# Reshaping a minibinder against a bacterial hydrolase

The target is a bacterial AB hydrolase-1 domain-containing protein.

Target sequence: MAGELPCPCPCDHRLRLNGIELNVHIEGEGEPVLLLHGFPDDHQVWRRTVPALVGAGFRVIAPDLRGCGLSEAPPSEADYRLPLLVGDLVALLDHLGIGKVRLVGHDWGALIGWALALEHPARVERYAALSVGHPASYVGAPLKQKLMAYYILLLQLRGVIEASLRAADWWLFRTLTRTPGEVDHWIARLSRPGRLTAAINYYRANFALFFRRDWPRTAIPVMGLWSDGDFALCREQMTGTARWLNGPWRYHEIAGAGHWLQLEAPERVNALLCDFLQGTPT

Starting minibinder: MPDHYSPRLREYLQTRGFAGPIKTIYEEGNLYMFRGKLRRVAPDSPDDDEYVEVQVALAHKEENGDVQFEIYPASEVPDEEDIERIIRRVAR

Here is the predicted structure of the unmutated complex.
Amino acid sequence: MAGELPCPCPCDHRLRLNGIELNVHIEGEGEPVLLLHGFPDDHQVWRRTVPALVGAGFRVIAPDLRGCGLSEAPPSEADYRLPLLVGDLVALLDHLGIGKVRLVGHDWGALIGWALALEHPARVERYAALSVGHPASYVGAPLKQKLMAYYILLLQLRGVIEASLRAADWWLFRTLTRTPGEVDHWIARLSRPGRLTAAINYYRANFALFFRRDWPRTAIPVMGLWSDGDFALCREQMTGTARWLNGPWRYHEIAGAGHWLQLEAPERVNALLCDFLQGTPT
Amino acid sequence: MPDHYSPRLREYLQTRGFAGPIKTIYEEGNLYMFRGKLRRVAPDSPDDDEYVEVQVALAHKEENGDVQFEIYPASEVPDEEDIERIIRRVAR
């Protein structure tokens, strides 16, 4: 389904930032909210959330992260290191004239969002993390989290895993993601030259992050959303977040949804996001 | 842990690292607000436990199974108006 790529939304902007070109979806007016997608998505994972936030009076900013969607995909693995991923977001905020932003991240976008919130506290007003808890809580999570993360080791098999995922009409990828409503969209995006490798390079360039404990603390309000059907992230890595924060912490567990909670339980997720993002500092 | 708290509520509190007695501030139906000590990693010595006084608001939504809670440093919820705002937000 390549047709969805050429439809130019008037809300999509091509911006040259931090040495690369990013596609950024900007919609609505009001206080800015930055939405960060993860693997294997692009900004369109937020398609059920953007209307809710715009209707609540927010200006929504949803980039395709480097390597993803319509953004530039550098070929070198080293170009996917976390400081560059965060640098893209800082450059985006600077370009848009935004001092502090309300931040939402999912999956890899949540890990990048933690890095932005923890290491650039002057730039983040409040942070909602979907699926992935505080990085230090992830490291300290029970053994079951380490076992659930087996796929990260497979992704280190350069070339081999790309070929394996593509083989037999992406049979392995379709099987492991178990998200039939989205999988054809992902495959269409990932079939473009270099895109599967670019998406996997997030895991390769940042493998050490899955063992890093030395993160700064933040006093900003934080909300964590986790669903009990998540096959990749256990409950404890999210709920343990409270022990690593110096400010207010809000947690909501969504029953009956999987890893892509913004798509699988959009009404509940959107209501929680609108409530959290509209909150006053006290 | 108060004996009347449900096994699910006690499980959530135990997984949250509470290390001592809990002082109930508010309780109505499935809505709880309490103060206690949370075991955290010490800022200067990550191998030592640190105990921080916190205030917790918690709701369990029986109709869909969702659980919602908020944890605040005790210094950030000083008066009744703040407590009522927190309770209304959690009960939603």

Nothing here is measured in a lab: every structure and every outcome is a computational prediction.

## The second strand and the loops

Introducing Arg40→Tyr, Pro73→Glu, Glu76→Phe and Arg89→Ile into the binder greatly impairs predicted binding. In the starting design, Arg40, on the second strand, rests against target Arg243 and hydrogen bonds to Asn246 and the Leu245 backbone. Positions 73, 76 and 89 touch target Gly247, Pro248 and Arg250, respectively. The variant has no reliable placement, so we cannot tell which change matters.

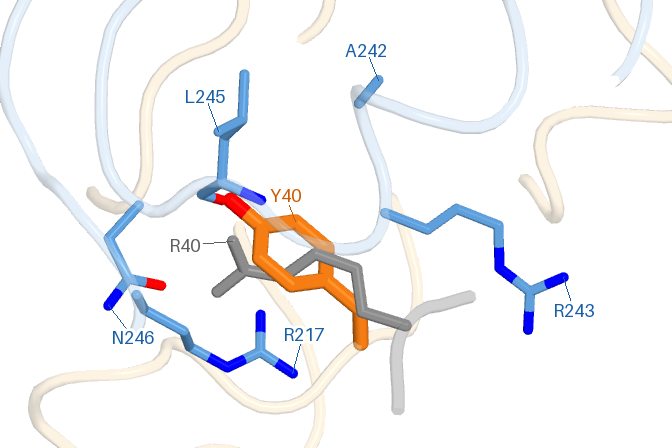
Arg40→Tyr laid onto the earlier pose near target Arg217, Arg243 and Asn246, with the old side chain gray, the new one orange and target residues blue. In every panel, a dashed line is a polar contact in that particular model; the text goes by what most predictions agree on, which may be fewer bonds.

Against the starting design, the loop mutations Pro43→Asp and Glu76→Tyr likely win on binding by a wide margin. Pro43 has no lasting contact, whereas Asp43 forms a salt bridge with target Arg217. Position 76, which lies against target Pro248 as glutamate, reaches Thr282 as tyrosine. An acid facing an arginine and a ring offering more packing surface are both plausible gains, though their shares cannot be separated. This variant becomes the parent sequence.

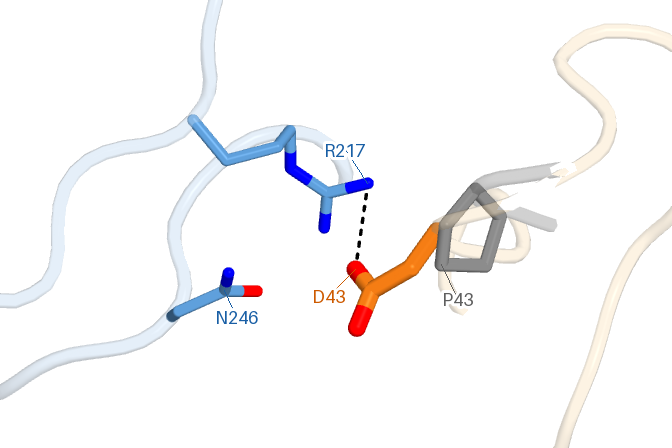
Pro43→Asp beside target Arg217 and Asn246.

## The paired strand and its neighbors

For Phe69→Tyr with Arg89→Trp, the computed verdict is strongly unfavorable. Position 69 sits on the binder's fourth strand, which pairs with a target strand. Tyrosine keeps the backbone hydrogen bond to target Tyr251 but no longer touches Trp249. On the second helix, Trp89 leans on target His252 and gives up arginine's salt bridge to Asp275. A buried hydroxyl or the missing charge could be costly.

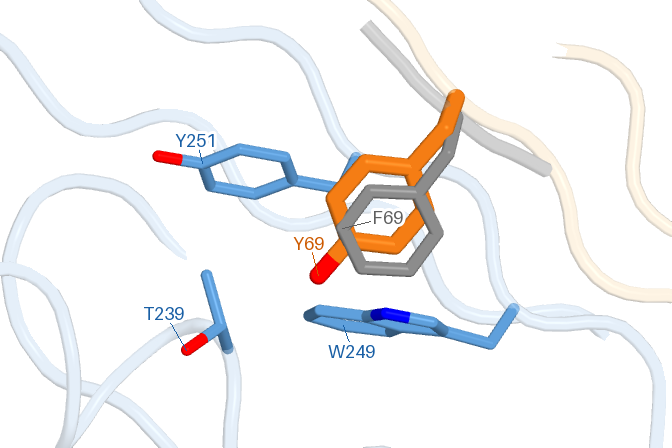
Phe69→Tyr with target Thr239, Trp249 and Tyr251.

The binder with Val41→Asn and Arg92→Lys is predicted to underperform the parent badly. Val41 nestles against target Arg243 and Trp244, while its backbone hydrogen bonds to Arg217 and Arg243. Asn41 only grazes them, and the salt bridges from binder Asp43 and Asp49 disappear. At the binder's tip, Lys92 loses its hold on target Arg268. Polar asparagine may be a poor substitute for valine, whose branched shape also favors a strand.

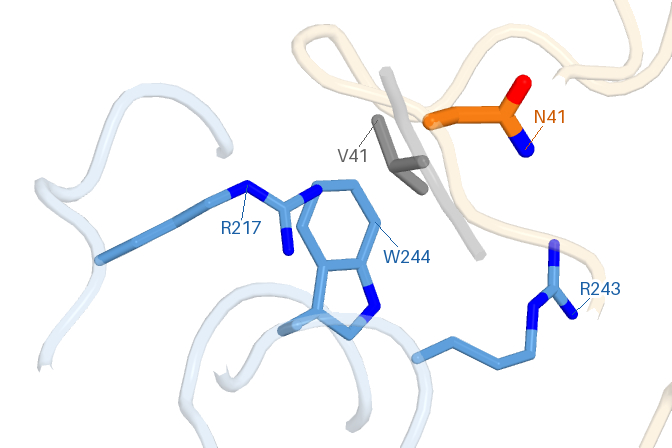
Val41→Asn facing target Arg217, Arg243 and Trp244.

If we introduce Leu38→Phe, Arg39→Ser, Asp43→Trp and Glu70→Tyr, we can expect much looser binding. No convincing complex emerges. In the parent, Leu38 brushes target Ala242, Arg39 lies near Arg243, and Glu70 contacts Arg250 and His252. Trp43 cannot reproduce the salt bridge to target Arg217, which is one possible cause among several.

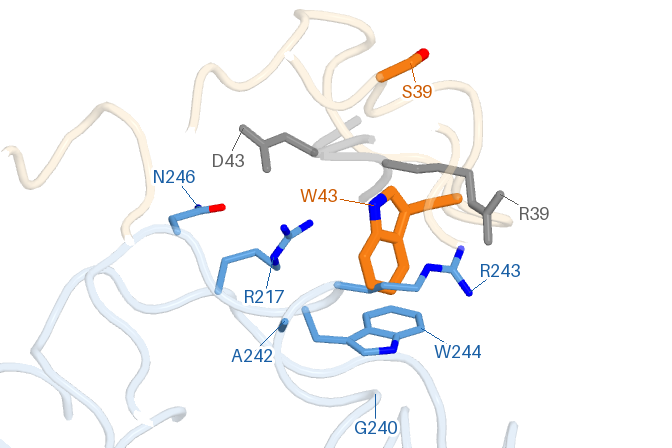
Asp43→Trp and Arg39→Ser laid onto the earlier pose near target Arg217, Arg243 and Trp244.

With Val67→Ile, Glu70→Gly, Arg89→Trp and Arg92→Lys applied, modelled binding is sharply reduced. The variant's position is uncertain, so only the old contacts can guide us. Val67 pairs with the backbone of target Glu253, and the binder's two arginines reach Asp275 and Arg268. Glycine at 70 removes the side chain facing target Arg250, and its flexibility may also unsettle the strand.

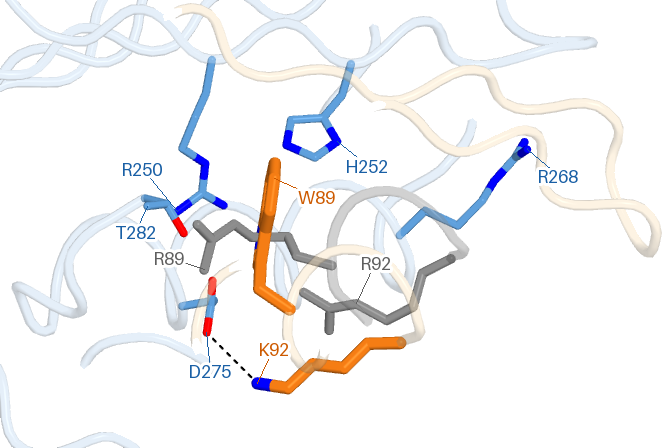
Arg89→Trp and Arg92→Lys near target Arg250, His252, Arg268 and Asp275.

## Around target Arg217 and Arg250

Together, Asp43→Ala, Pro46→Tyr, Val67→Thr and Glu70→Gln severely impair predicted binding. The loop residue Pro46 only skims target Arg213, and threonine keeps roughly the shape of Val67. The other mutations remove negative charges facing target Arg217 and Arg250. That could matter on such an arginine-rich surface, but without a dependable pose it remains a guess.

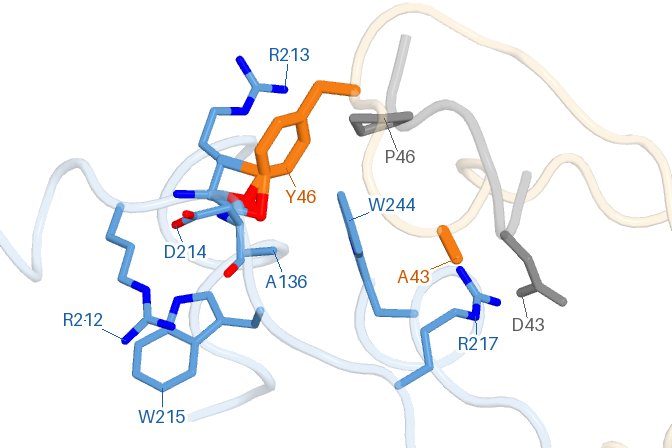
Pro46→Tyr and Asp43→Ala near target Arg213, Trp215, Arg217 and Trp244.

Compared with the parent, Val41→Tyr and Val67→Asn likely lose heavily on binding. Tyr41 still touches target Arg243, but valine's contact with Trp244 and its backbone hydrogen bonds are gone, as are the salt bridges from binder Asp43 and Asp49. Asn67 no longer pairs with target Glu253. Since both asparagine and tyrosine disrupt the contacts at 41, that site may need valine's size as well as its nonpolar character.

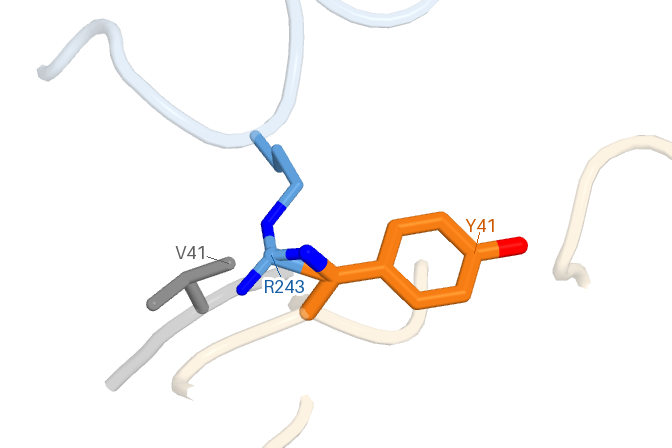
Val41→Tyr beside target Arg243, with the old binder laid onto the new pose.

Looking at Glu70→Asp and Arg89→Asp, the predicted verdict is very unfavorable. Asp70 gains a salt bridge to target Arg250 but drops glutamate's hydrogen bond to His252. Asp89 ends the like-charge pairing with target Arg250, yet hardly reaches it and loses the salt bridge to Asp275. The charges look better matched to Arg250, so the shorter side chains may give up more than they gain.

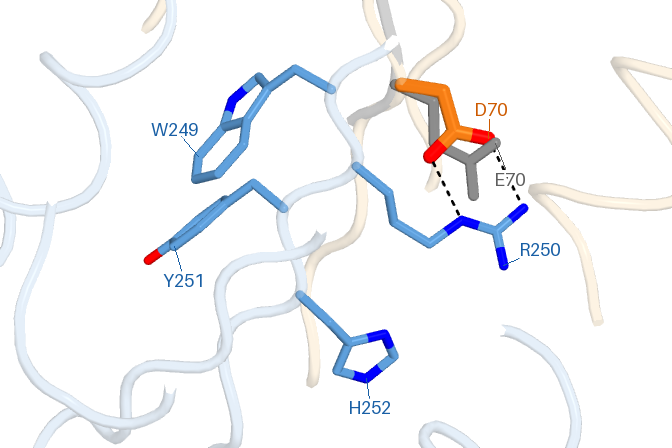
Glu70→Asp along the target strand from Trp249 to His252.

## The middle of the paired strand

A binder carrying Leu38→Val, Asp49→Ala, Phe69→Asp and Arg85→Asp is expected to fall far short of the parent. It finds no trustworthy pose. Beyond trimming Leu38, the mutations remove the side chains behind Asp49's salt bridge to target Arg243 and Arg85's hydrogen bond to Thr282. They also put a charge where Phe69 lies against target Thr239, Trp249 and Tyr251, a largely aromatic patch that probably suits an acid poorly.

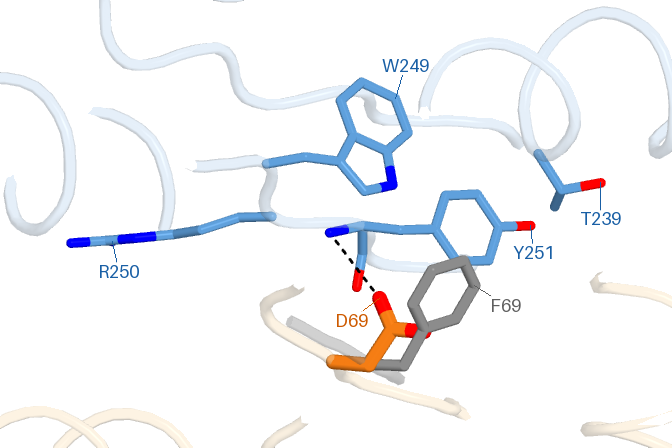
Phe69→Asp among target Thr239, Trp249, Arg250 and Tyr251.

Introduce Arg16→Asn, Phe69→Trp, Glu70→Tyr and Ile71→Gln, and the prediction is looser binding, though the drop is less severe than the earlier ones. Asn16, on the first helix, settles against target Thr239, and Tyr70 lies across Arg250 and His252. Trp69 and Gln71 preserve the backbone pairing with target Tyr251 and Trp249, but Trp69 leaves Thr239 and Trp249. Binder Gln68 also loses hydrogen bonds to target His252 and Arg268. The surviving strand pairing may limit the damage.

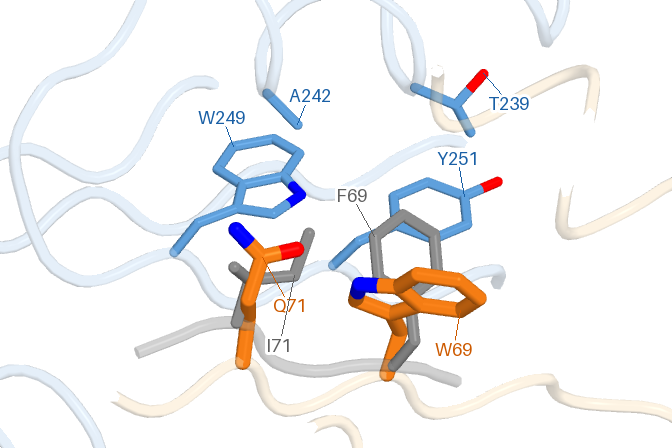
Phe69→Trp and Ile71→Gln with target Thr239, Ala242, Trp249 and Tyr251.

With Arg40→Ser, Glu70→Asp, Ile71→Phe and Tyr72→Ile in place, computed binding is greatly reduced. The variant cannot be placed with confidence. Serine is probably too short to replace Arg40 against target Arg243 and Asn246. The other mutations reshape consecutive residues that rest on target Arg250, Trp249 and Pro248, so the cause could lie on either binder strand.

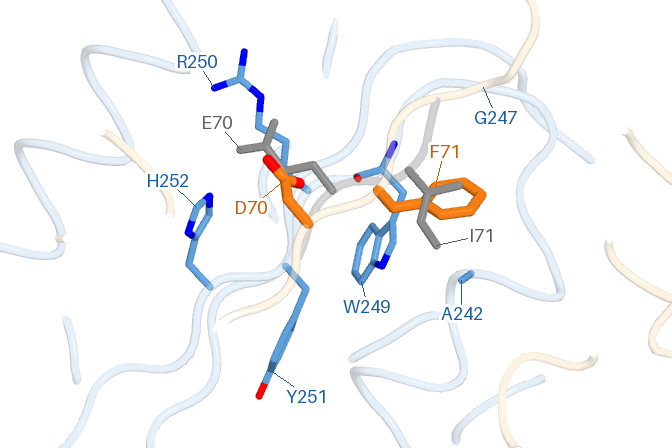
Ile71→Phe and Glu70→Asp laid onto the earlier pose near target Trp249, Arg250, Tyr251 and His252.

Adding Ala42→Ile and Glu70→Asp to the parent strongly impairs modelled binding. Ala42 is a loop residue with only a glancing contact to target Arg217, and isoleucine might crowd that spot. Asp70 again shortens the side chain that reaches target His252. With no settled pose, the contacts cannot explain the result.

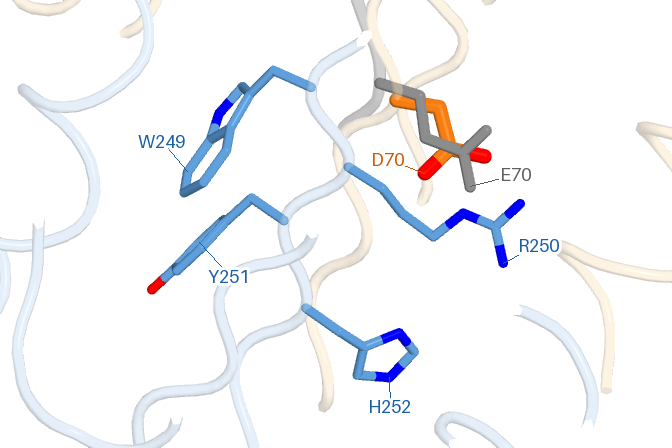
Glu70→Asp beside target Trp249, Arg250, Tyr251 and His252.

## The first helix

Against the parent, Tyr12→Leu, Arg16→Met, Lys23→Glu and Phe69→Ile likely win on binding, by a clear but moderate margin. Leu12 rests on target Arg235, where tyrosine has no lasting contact. Met16 packs against target Thr239 and Tyr251, whereas arginine only brushes Thr239. Binder Thr15 joins in, touching target Glu236 and hydrogen bonding to Thr239. Position 23 stays clear of the target.

Ile69 keeps its packing and backbone bond with target Tyr251 but leaves Thr239 and Trp249, so losing Trp249 cannot by itself explain the earlier results at 69. Binder Arg89's salt bridge and Gln68's bond to target Arg268 also prove dispensable here. The helix's new nonpolar contacts may be the benefit, though no mutation is tested alone. This variant becomes the parent sequence, retaining Asp43 and Tyr76.

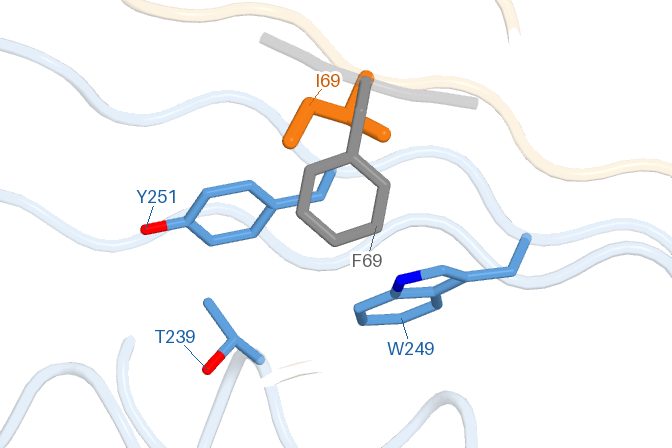
Phe69→Ile with target Thr239, Trp249 and Tyr251.

## Around target Arg243 and Glu253

For Arg39→Tyr, Arg40→Asn, Val41→Ala and Asp66→Val, the modelled verdict is deeply unfavorable. Asp66, on the fourth strand, hydrogen bonds to target His252 and the Ala255 backbone and forms a salt bridge with Arg268. Valine can make no such side-chain bonds and only skims target Glu253. Tyr39 and Ala41 lose their backbone bonds to target Arg243, while Asn40 trades Asn246 for Arg217. The binder shifts and its first helix sheds contacts, suggesting that these regions depend on one another.

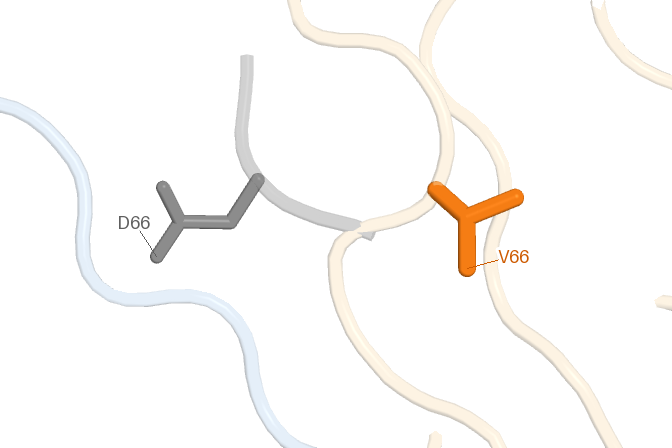
Asp66→Val with the old binder laid onto the new pose and no target residue close enough to be drawn.

The binder with Leu38→Gln, Ala42→Met, Asp47→Gly and Val67→Pro is predicted to trail the parent by a long way. Gln38 loosens leucine's packing on target Ala242, Met42 loses alanine's backbone bond to Arg217, and Gly47 gives up a loop salt bridge to Arg213. Pro67 keeps a backbone bond to target Glu253, although proline generally fits strands poorly. Several small losses may be adding up.

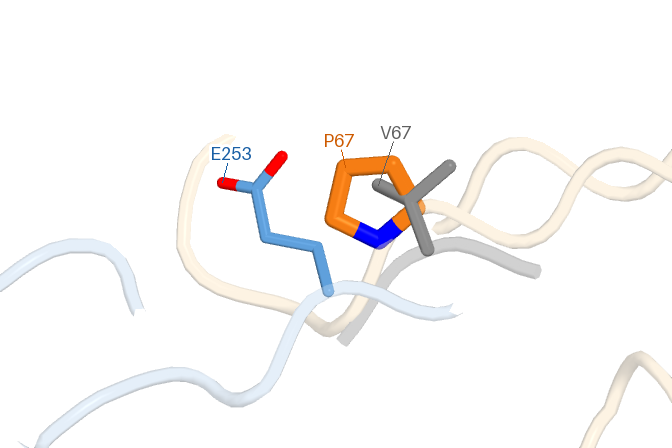
Val67→Pro beside target Glu253.

If we introduce Arg39→Ile and Asn64→Asp, predicted binding is much looser. Isoleucine removes a like-charge pairing with target Arg243, but the backbone hydrogen bond to that residue goes too. Loop position 64 stays at the fringe near target Ala255, while binder Asp66 loses packing against Glu253 and Arg268. The lost contacts may outweigh any relief from repulsion, though they seem modest for so large a drop.

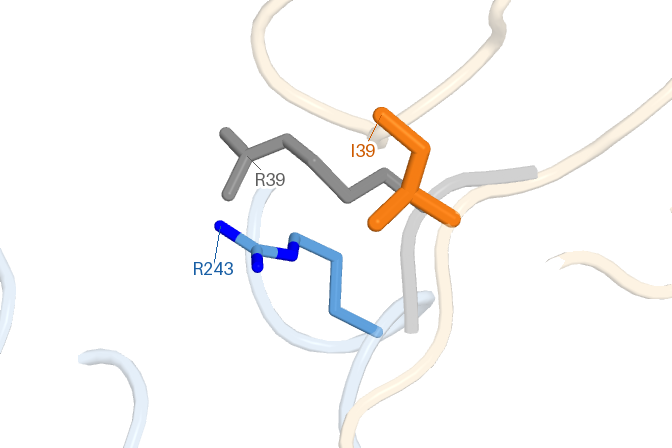
Arg39→Ile beside target Arg243.

## What this target wants

The best design carries Tyr12→Leu, Arg16→Met, Lys23→Glu, Pro43→Asp, Phe69→Ile and Glu76→Tyr. It has a confidently modelled interface and is predicted to bind far better than the starting design.

Final sequence: MPDHYSPRLRELLQTMGFAGPIETIYEEGNLYMFRGKLRRVADDSPDDDEYVEVQVALAHKEENGDVQIEIYPASYVPDEEDIERIIRRVAR

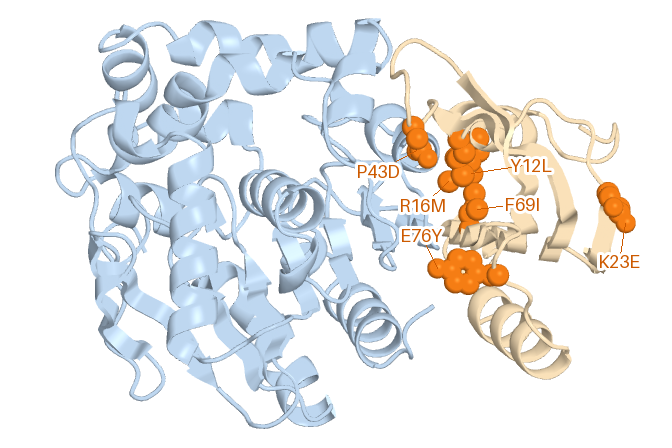
The whole final complex, with the target pale blue, the binder pale orange and side chains that differ from the start as orange spheres.

The predictions favor a binder strand paired with the target's backbone, through Val67, Ile69 and Ile71 opposite target Glu253, Tyr251 and Trp249. These branched, nonpolar residues alternate with polar Asp66, Gln68 and Glu70, which face target Arg268, His252 and Arg250.

They also favor compact Val41 and Ala42 near target Arg217, with the long arginines at 39 and 40 retained beside Arg243. Binder aspartates at 43, 47 and 49 complement target Arg217, Arg213 and Arg243. Nonpolar Leu12 and Met16 extend the interface to target Arg235, Thr239 and Tyr251, and aromatic Tyr76 covers Pro248 and Thr282.

The changes to avoid, judging by these predictions, are stripping those acids, replacing Val41 or Glu70, and putting a charge or a larger ring at 69. Like charges alone are a poor reason to mutate, since every variant replacing binder Arg39, Arg40 or Arg89 fares worse. Because all mutations come in groups, each of these preferences is an inference.